The target was an Hpt domain-containing protein from Hoeflea.

Target sequence: MASYTPNASASQELPQAALDRIAELRRLFIERSDANLLQIRKLLELREVSGGSREKDGELIKLAHSLAGASALFGFPAQGEAAFNAETLLRSPGYSEAEFARVFRDLIGRLSALN

Starting minibinder sequence: SEESLKILVESMNDSQVEAMIDFGMDELVENYGKKNPEALEKFKKEISDDKEKGDKRKVLLKILIFMDKVLKN

All structures and binding effects described here were predicted by computation, not measured.

## Mutant 1: F23M+D68R

In the starting design, the first reference, Phe23 in helix 2 lay against the target's Phe29 and Arg32, while Asp68 in helix 4 formed a salt bridge with the target's Arg21. Replacing both was predicted to diminish binding sharply, and no reliable complex emerged. Losing an aromatic ring and putting a positive charge opposite an arginine could each have hurt, but their effects could not be separated.

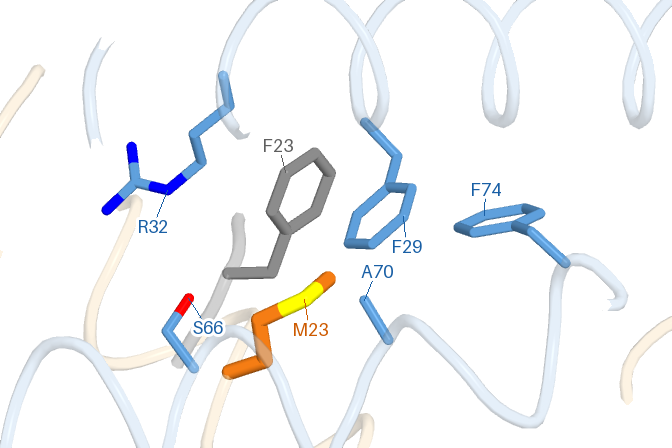
F23M is shown with target Phe29, Arg32 and Phe74, with the old side chain in gray, the new one in orange and target residues in blue. These views use one predicted model apiece and draw its polar contacts as dashes; the discussion ignores those that don't recur across predictions.

## Mutant 2: E27D

The binder's Glu27, in helix 2, both rested on the target's Arg32 and paired with its charge. With aspartate there, the design ranked worse, and its placement on the target became uncertain. Since the charge was unchanged, the shorter side chain may have offered too little nonpolar surface or held its carboxylate in an awkward place.

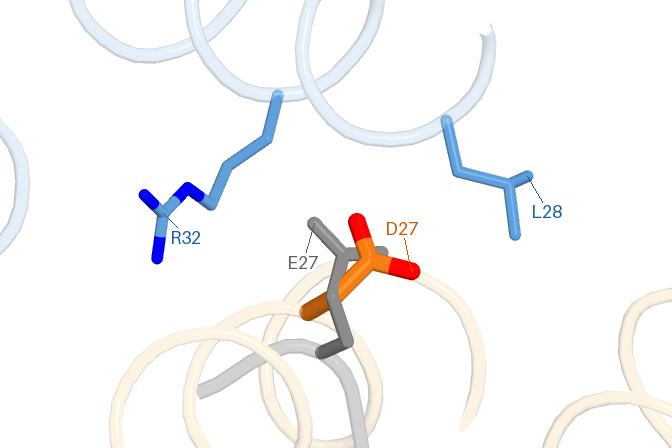
E27D is shown with target Leu28 and Arg32.

## Mutant 3: S4A+N73S

Ser4 in the binder's first helix touched the target's Ala17, whereas Asn73, at the binder's C-terminus, had no lasting contact. The calculation favored this pair, and it became the reference. Ala4 reached both Ala17 and Ala18 of the target, and Ser73 stayed uninvolved. Alanine suits a helix and a small nonpolar patch, which made S4A the plausible contributor, although it was never tested alone.

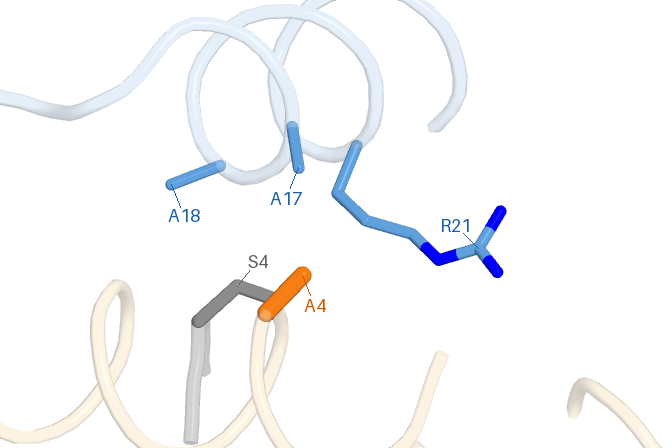
S4A is shown with target Ala17, Ala18 and Arg21.

## Mutant 4: E30D

Glu30, in the binder's helix 2, only grazed the target's Arg32. Computed binding went up when it was shortened to aspartate, and the mutation was carried forward. Asp30 formed a salt bridge with Arg32, and the binder's Gln16 gained a hydrogen bond to the target's Asn7. Here the shorter, less flexible acid apparently put its charge where the arginine could use it.

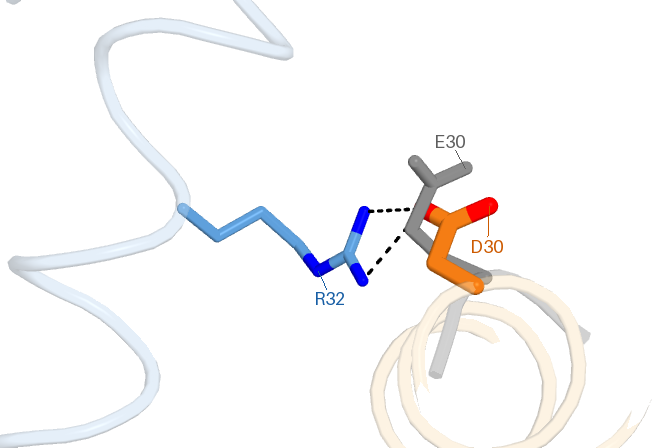
E30D is shown with target Arg32.

## Mutant 5: F23I+D26L

The binder's Phe23 now contacted the target's Leu28, Phe29 and Arg32, and nearby Asp26 had a backbone hydrogen bond with that arginine. The double mutant ranked far worse than the reference. Ile23 retained only Phe29, and Leu26 leaned on Arg32 without the hydrogen bond. The binder's Glu27 picked up the target's Leu28, but Met12 left the target's Leu73. Isoleucine probably could not span the surface the ring had covered, though D26L may have shared the blame.

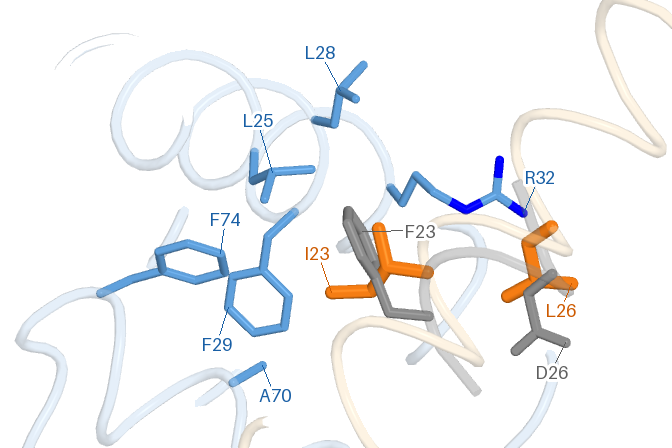
F23I and D26L are shown with target Leu28, Phe29 and Arg32.

## Mutant 6: E18Q

Glu18 in the binder's helix 2 made a hydrogen bond to the target's His65. Changing the acid to its amide was predicted to impair binding. Gln18 found no regular partner, and the binder also lost the contacts of Met12 with target Leu73 and of Gln16 with target Asn7. A neutral amide is generally a weaker hydrogen-bond acceptor than a carboxylate, which may explain why the histidine was released.

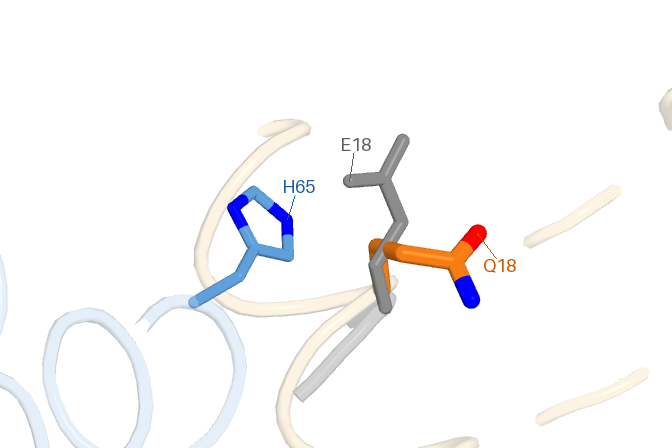
E18Q is shown with target His65.

## Mutant 7: E27V

The binder's Glu27 still lay along the target's Arg32 and formed a salt bridge with it. Valine in its place was predicted to boost binding, making this mutant the new reference. Val27 nestled against both Leu28 and Arg32 of the target. Read alongside E27D, this suggested that nonpolar contact mattered more here than charge, perhaps because the binder's Asp30 already paired with the arginine.

The wider interface shifted too. The binder's Gln16 settled on target Tyr4, Phe23 reached target Phe74, and Asp26 hydrogen-bonded to target Ser66. In exchange, the binder's Met12, Gln16 and Ala19 gave up contacts with the target's Leu73, Asn7 and Ser66, respectively.

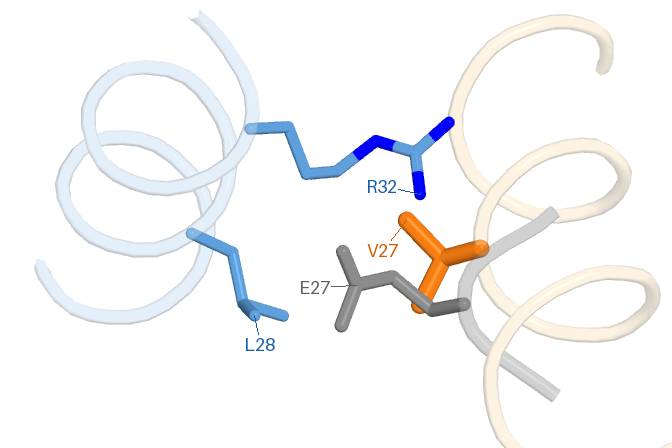
E27V is shown with target Leu28 and Arg32.

## Mutant 8: F23P

By this stage the binder's Phe23 sat among the target's Leu25, Leu28, Phe29, Arg32 and Phe74. Proline was strongly disfavored by the calculation, which produced no dependable binding pose. It probably left this largely hydrophobic pocket unfilled and also distorted helix 2, since proline lacks the backbone NH that a helix relies on.

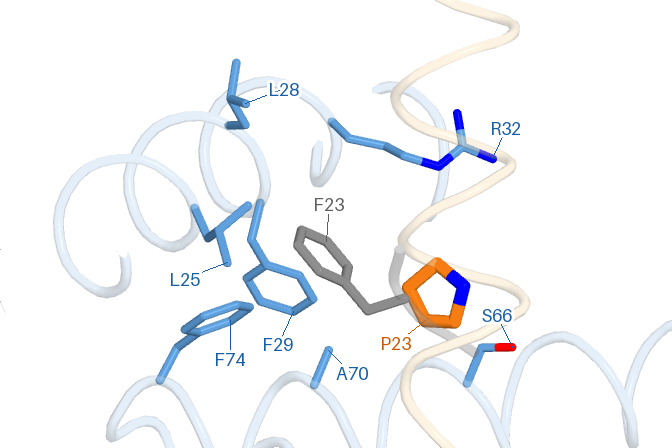
F23P is shown with target Leu25, Leu28, Phe29, Arg32 and Phe74.

## Mutant 9: D68N

The binder's Asp68 was the salt-bridge partner of the target's Arg21. On its conversion to asparagine, computed binding went down steeply. Asn68 still hydrogen-bonded to the arginine. Elsewhere, the binder's Asp22 replaced Asp26 as the partner of target Ser66, and Gln16 came off target Tyr4. Because asparagine is nearly the same size as aspartate, the missing negative charge was the likely cause, consistent with the earlier result for the mutant containing D68R.

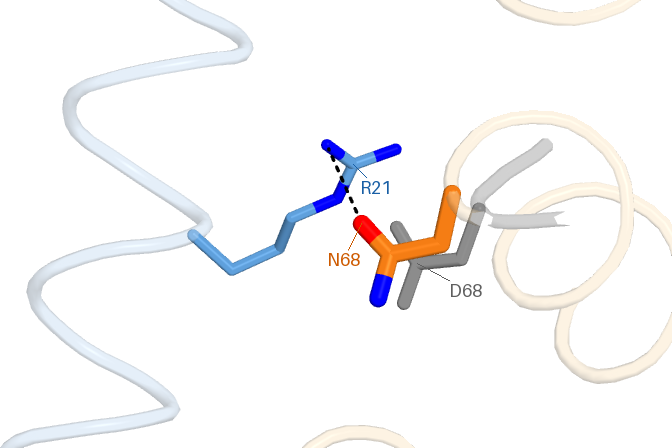
D68N is shown with target Arg21.

## Mutant 10: L5H+A39G

Leu5 in the binder's helix 1 rested against the target's Arg21, while Ala39 in helix 3 made no persistent contact. Together the mutations ranked worse. His5 kept touching Arg21 and added a hydrogen bond, and Gly39 remained clear of the target. The binder's Met12 regained target Leu73, but Gln16 lost target Tyr4 and Leu73, and Met20 lost target Leu25. Either those losses or a helix loosened by glycine could have outweighed the new bond.

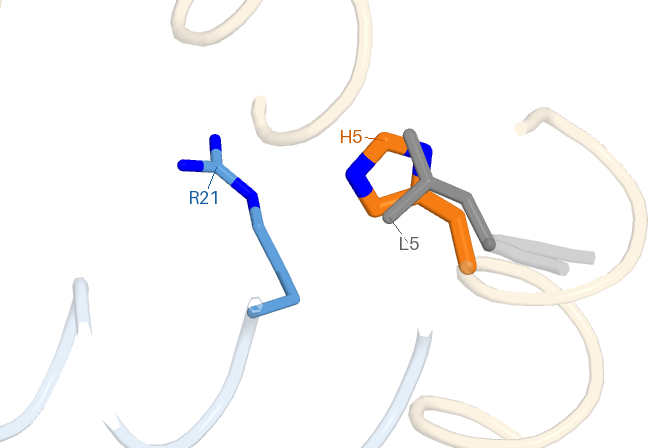
L5H is shown with target Arg21.

## Mutant 11: L5M+L64M

The binder's Leu5 lay on the target's Arg21, and Leu64 in helix 4 just brushed Arg21 and Leu25 of the target. The two methionines were predicted to diminish binding. Met64 took up contact with Arg21 as Met5 nearly withdrew. The target's Ser66 traded the binder's Asp26 for Asp22 and Ala19, and the binder's Gln16 lost target Tyr4. These exchanges did not clearly explain the decline or implicate either mutation.

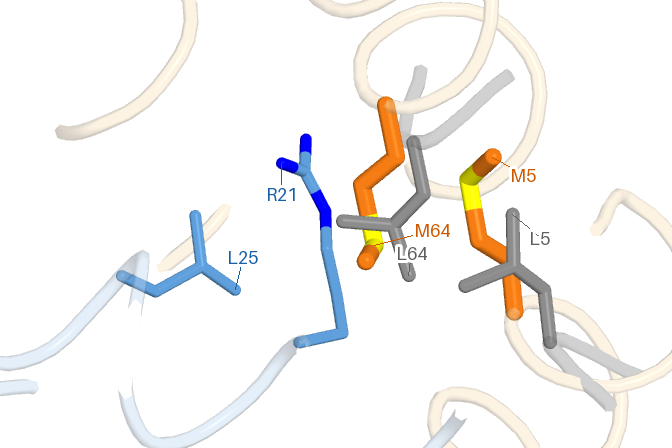
L5M and L64M are shown with target Arg21 and Leu25.

## Mutant 12: S11T

Ser11 in the binder's helix 1 formed a hydrogen bond with Tyr4, in the target's N-terminal loop. Although threonine adds only a methyl group, it was predicted to impair binding severely. Thr11 touched the target's Leu14 instead of bonding to Tyr4, and the binder's Gln16 lost its hold on the tyrosine too. The extra bulk probably disturbed a close fit with this loop, so merely keeping a hydroxyl was not enough.

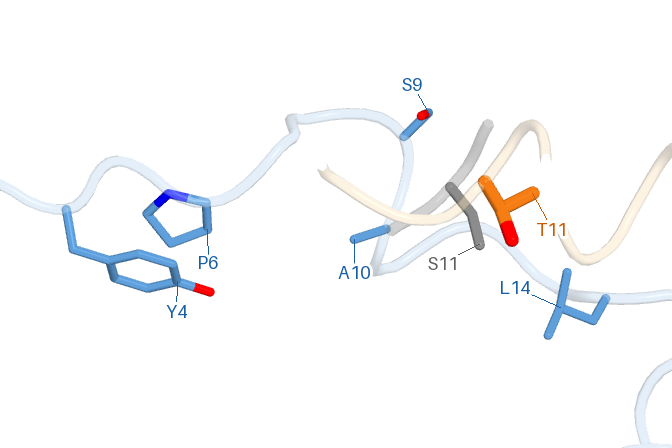
S11T is shown with target Tyr4, Pro6, Ala10 and Leu14.

## Mutant 13: M20Q

Met20 in the binder's helix 2 reached the target's Leu25, Leu73 and Phe74. The glutamine mutant ranked much worse. Gln20 kept only Leu73, and the binder's Phe23, Gln16 and Asp26 lost the target's Phe74, Tyr4 and Ser66, respectively. New contacts from binder Glu18 to target His65, and from binder Ala19 to target Ser66 and Ala70, did not compensate. Glutamine is about as long as methionine, but its polar amide was presumably a poor match for these greasy neighbors.

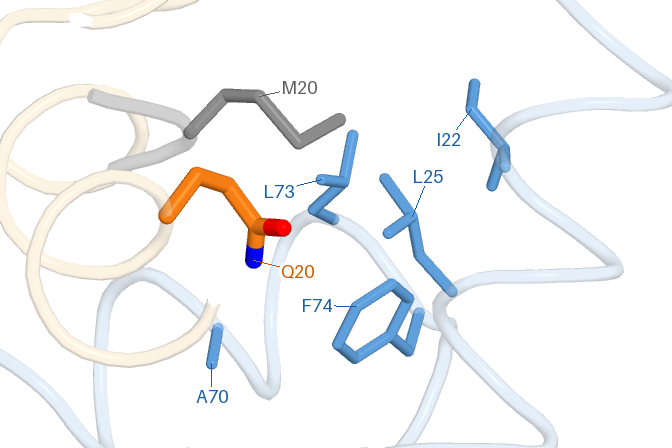
M20Q is shown with target Leu25, Leu73 and Phe74.

## Mutant 14: L8F

Leu8, in the binder's helix 1, was tucked against the target's Tyr4. The calculation heavily disfavored phenylalanine there. Phe8 contacted the target's Ile22 and Leu73 instead, while the binder's Ala4 gained target Pro15 and Met12 gained target Leu73. However, binder Gln16 lost target Tyr4 and Leu73, and binder Met20 lost target Leu25. The ring seemed too large to fit without displacing neighboring contacts.

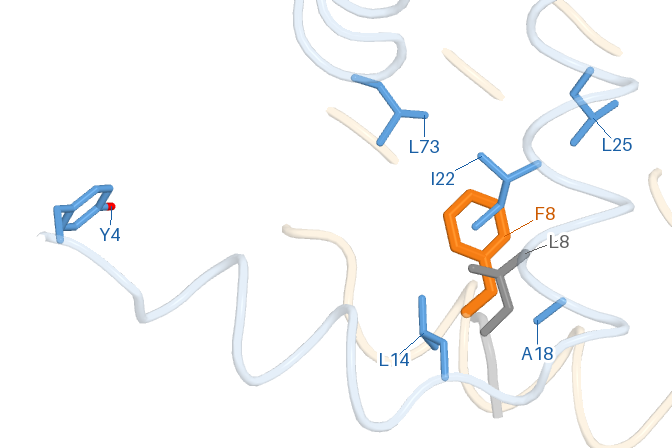
L8F is shown with target Tyr4, Ile22 and Leu73.

## Mutant 15: S11F+D22Q

The binder's Ser11 hydrogen-bonded to the target's Tyr4, whereas Asp22 in helix 2 had no stable partner. Computed binding went down for this combination. Phe11 lay on target Leu14, Gln22 on target Ser66, and the binder's Met12 on target Leu73. The serine's hydrogen bond disappeared, as did the contacts of binder Gln16, Phe23 and Asp26 with target Tyr4, Phe74 and Ser66, respectively. The loss of Tyr4 echoed S11T, but the share due to D22Q was unknown.

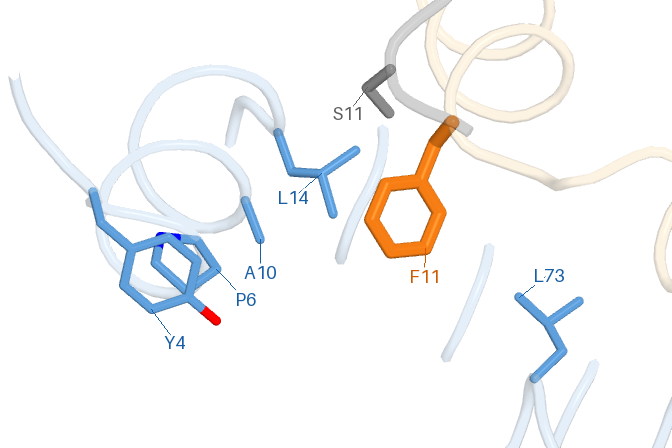
S11F is shown with target Tyr4, Leu14 and Leu73.

## Mutant 16: L8P

This mutation again replaced the binder's Leu8, which adjoined the target's Tyr4. Proline was predicted to diminish binding greatly, and the binder could not be placed with confidence. It likely kinked helix 1 while also removing much of the leucine's hydrophobic surface.

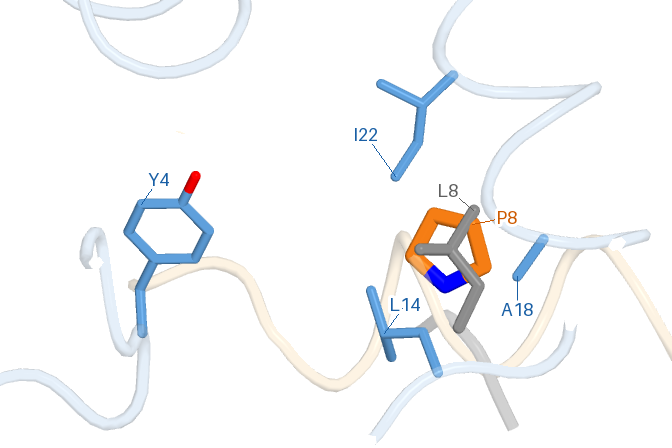
L8P is shown with target Tyr4, Leu14, Ala18 and Ile22.

## Mutant 17: L5A+D22R

The binder's Leu5 contacted the target's Arg21, and its Asp22 had no consistent contact. This mutant ranked about level with the reference, which was retained. Ala5 no longer engaged the target, but Arg22 lay against target His65 and hydrogen-bonded to it, and the binder's Leu64 gained a backbone hydrogen bond with target Arg21. A gain may have offset a loss, or neither mutation may have mattered much.

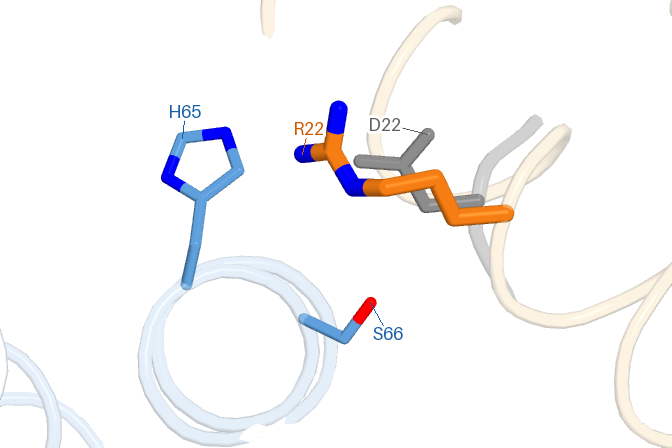
D22R is shown with target His65 and Ser66.

## Mutant 18: L8K

Here lysine replaced the binder's Leu8, the side chain next to the target's Tyr4. The design ranked far worse and yielded no trustworthy complex. Burying a charge in nonpolar surroundings was the probable cost. Taken with the phenylalanine and proline mutants, this suggested that the position needed a medium-sized, helix-compatible hydrophobe.

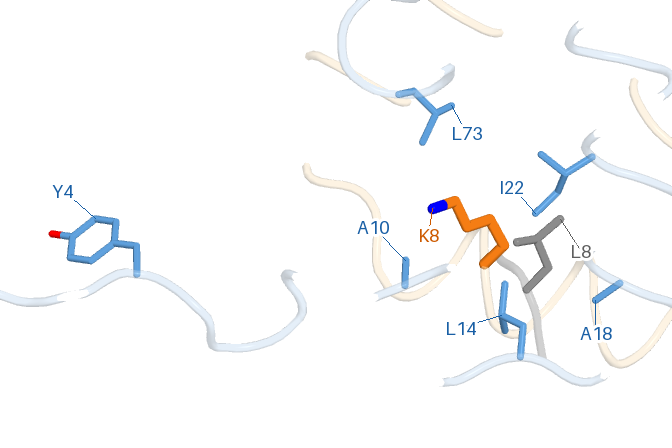
L8K is shown with target Tyr4, Leu14, Ile22 and Leu73.

## What this target wants from a binder

The best design was mutant 7, carrying S4A+E27V+E30D+N73S. It ranked far better than the starting design, and its interface was predicted with confidence.

Final sequence: SEEALKILVESMNDSQVEAMIDFGMDVLVDNYGKKNPEALEKFKKEISDDKEKGDKRKVLLKILIFMDKVLKS

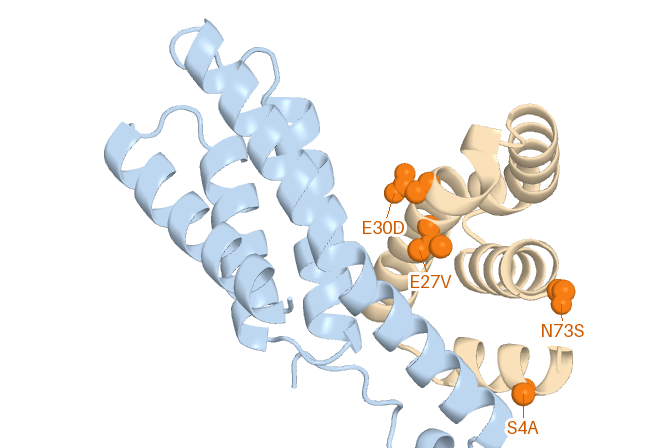
The whole final complex is shown, with the target in pale blue, the binder in pale orange and the side chains that differ from the start as orange spheres.

The predictions favored a hydrophobic center on the binder's helix 2. Met20 and the aromatic Phe23 covered the target's Leu25, Leu28, Phe29, Leu73 and Phe74 between them, and Val27 extended the patch over target Leu28 and Arg32. Two binder aspartates flanked this center, Asp30 pairing with target Arg32 and Asp68 with target Arg21. An acid was preferred to an amide at binder position 68, and also at 18, although Glu18's bond to target His65 did not persist in the final model.

Around the target's Tyr4, the calculation favored keeping the binder's medium-sized Leu8 and small, hydrogen-bonding Ser11. The binder's Gln16 also lay on that tyrosine, a contact lost in many lower-ranked mutants. Alanine appeared to suit binder position 4, opposite target Ala17, but like the changes at 5, 22, 26 and 64, it was tested only in a pair.

The predictions argued against proline in the contacting helices, polar or charged replacements at binder positions 8 and 20, extra bulk at 8 and 11, and loss of the ring at 23 or the negative charge at 68. New contacts repeatedly failed to improve computed binding when they came at the expense of those around the target's Tyr4 and its hydrophobic patch.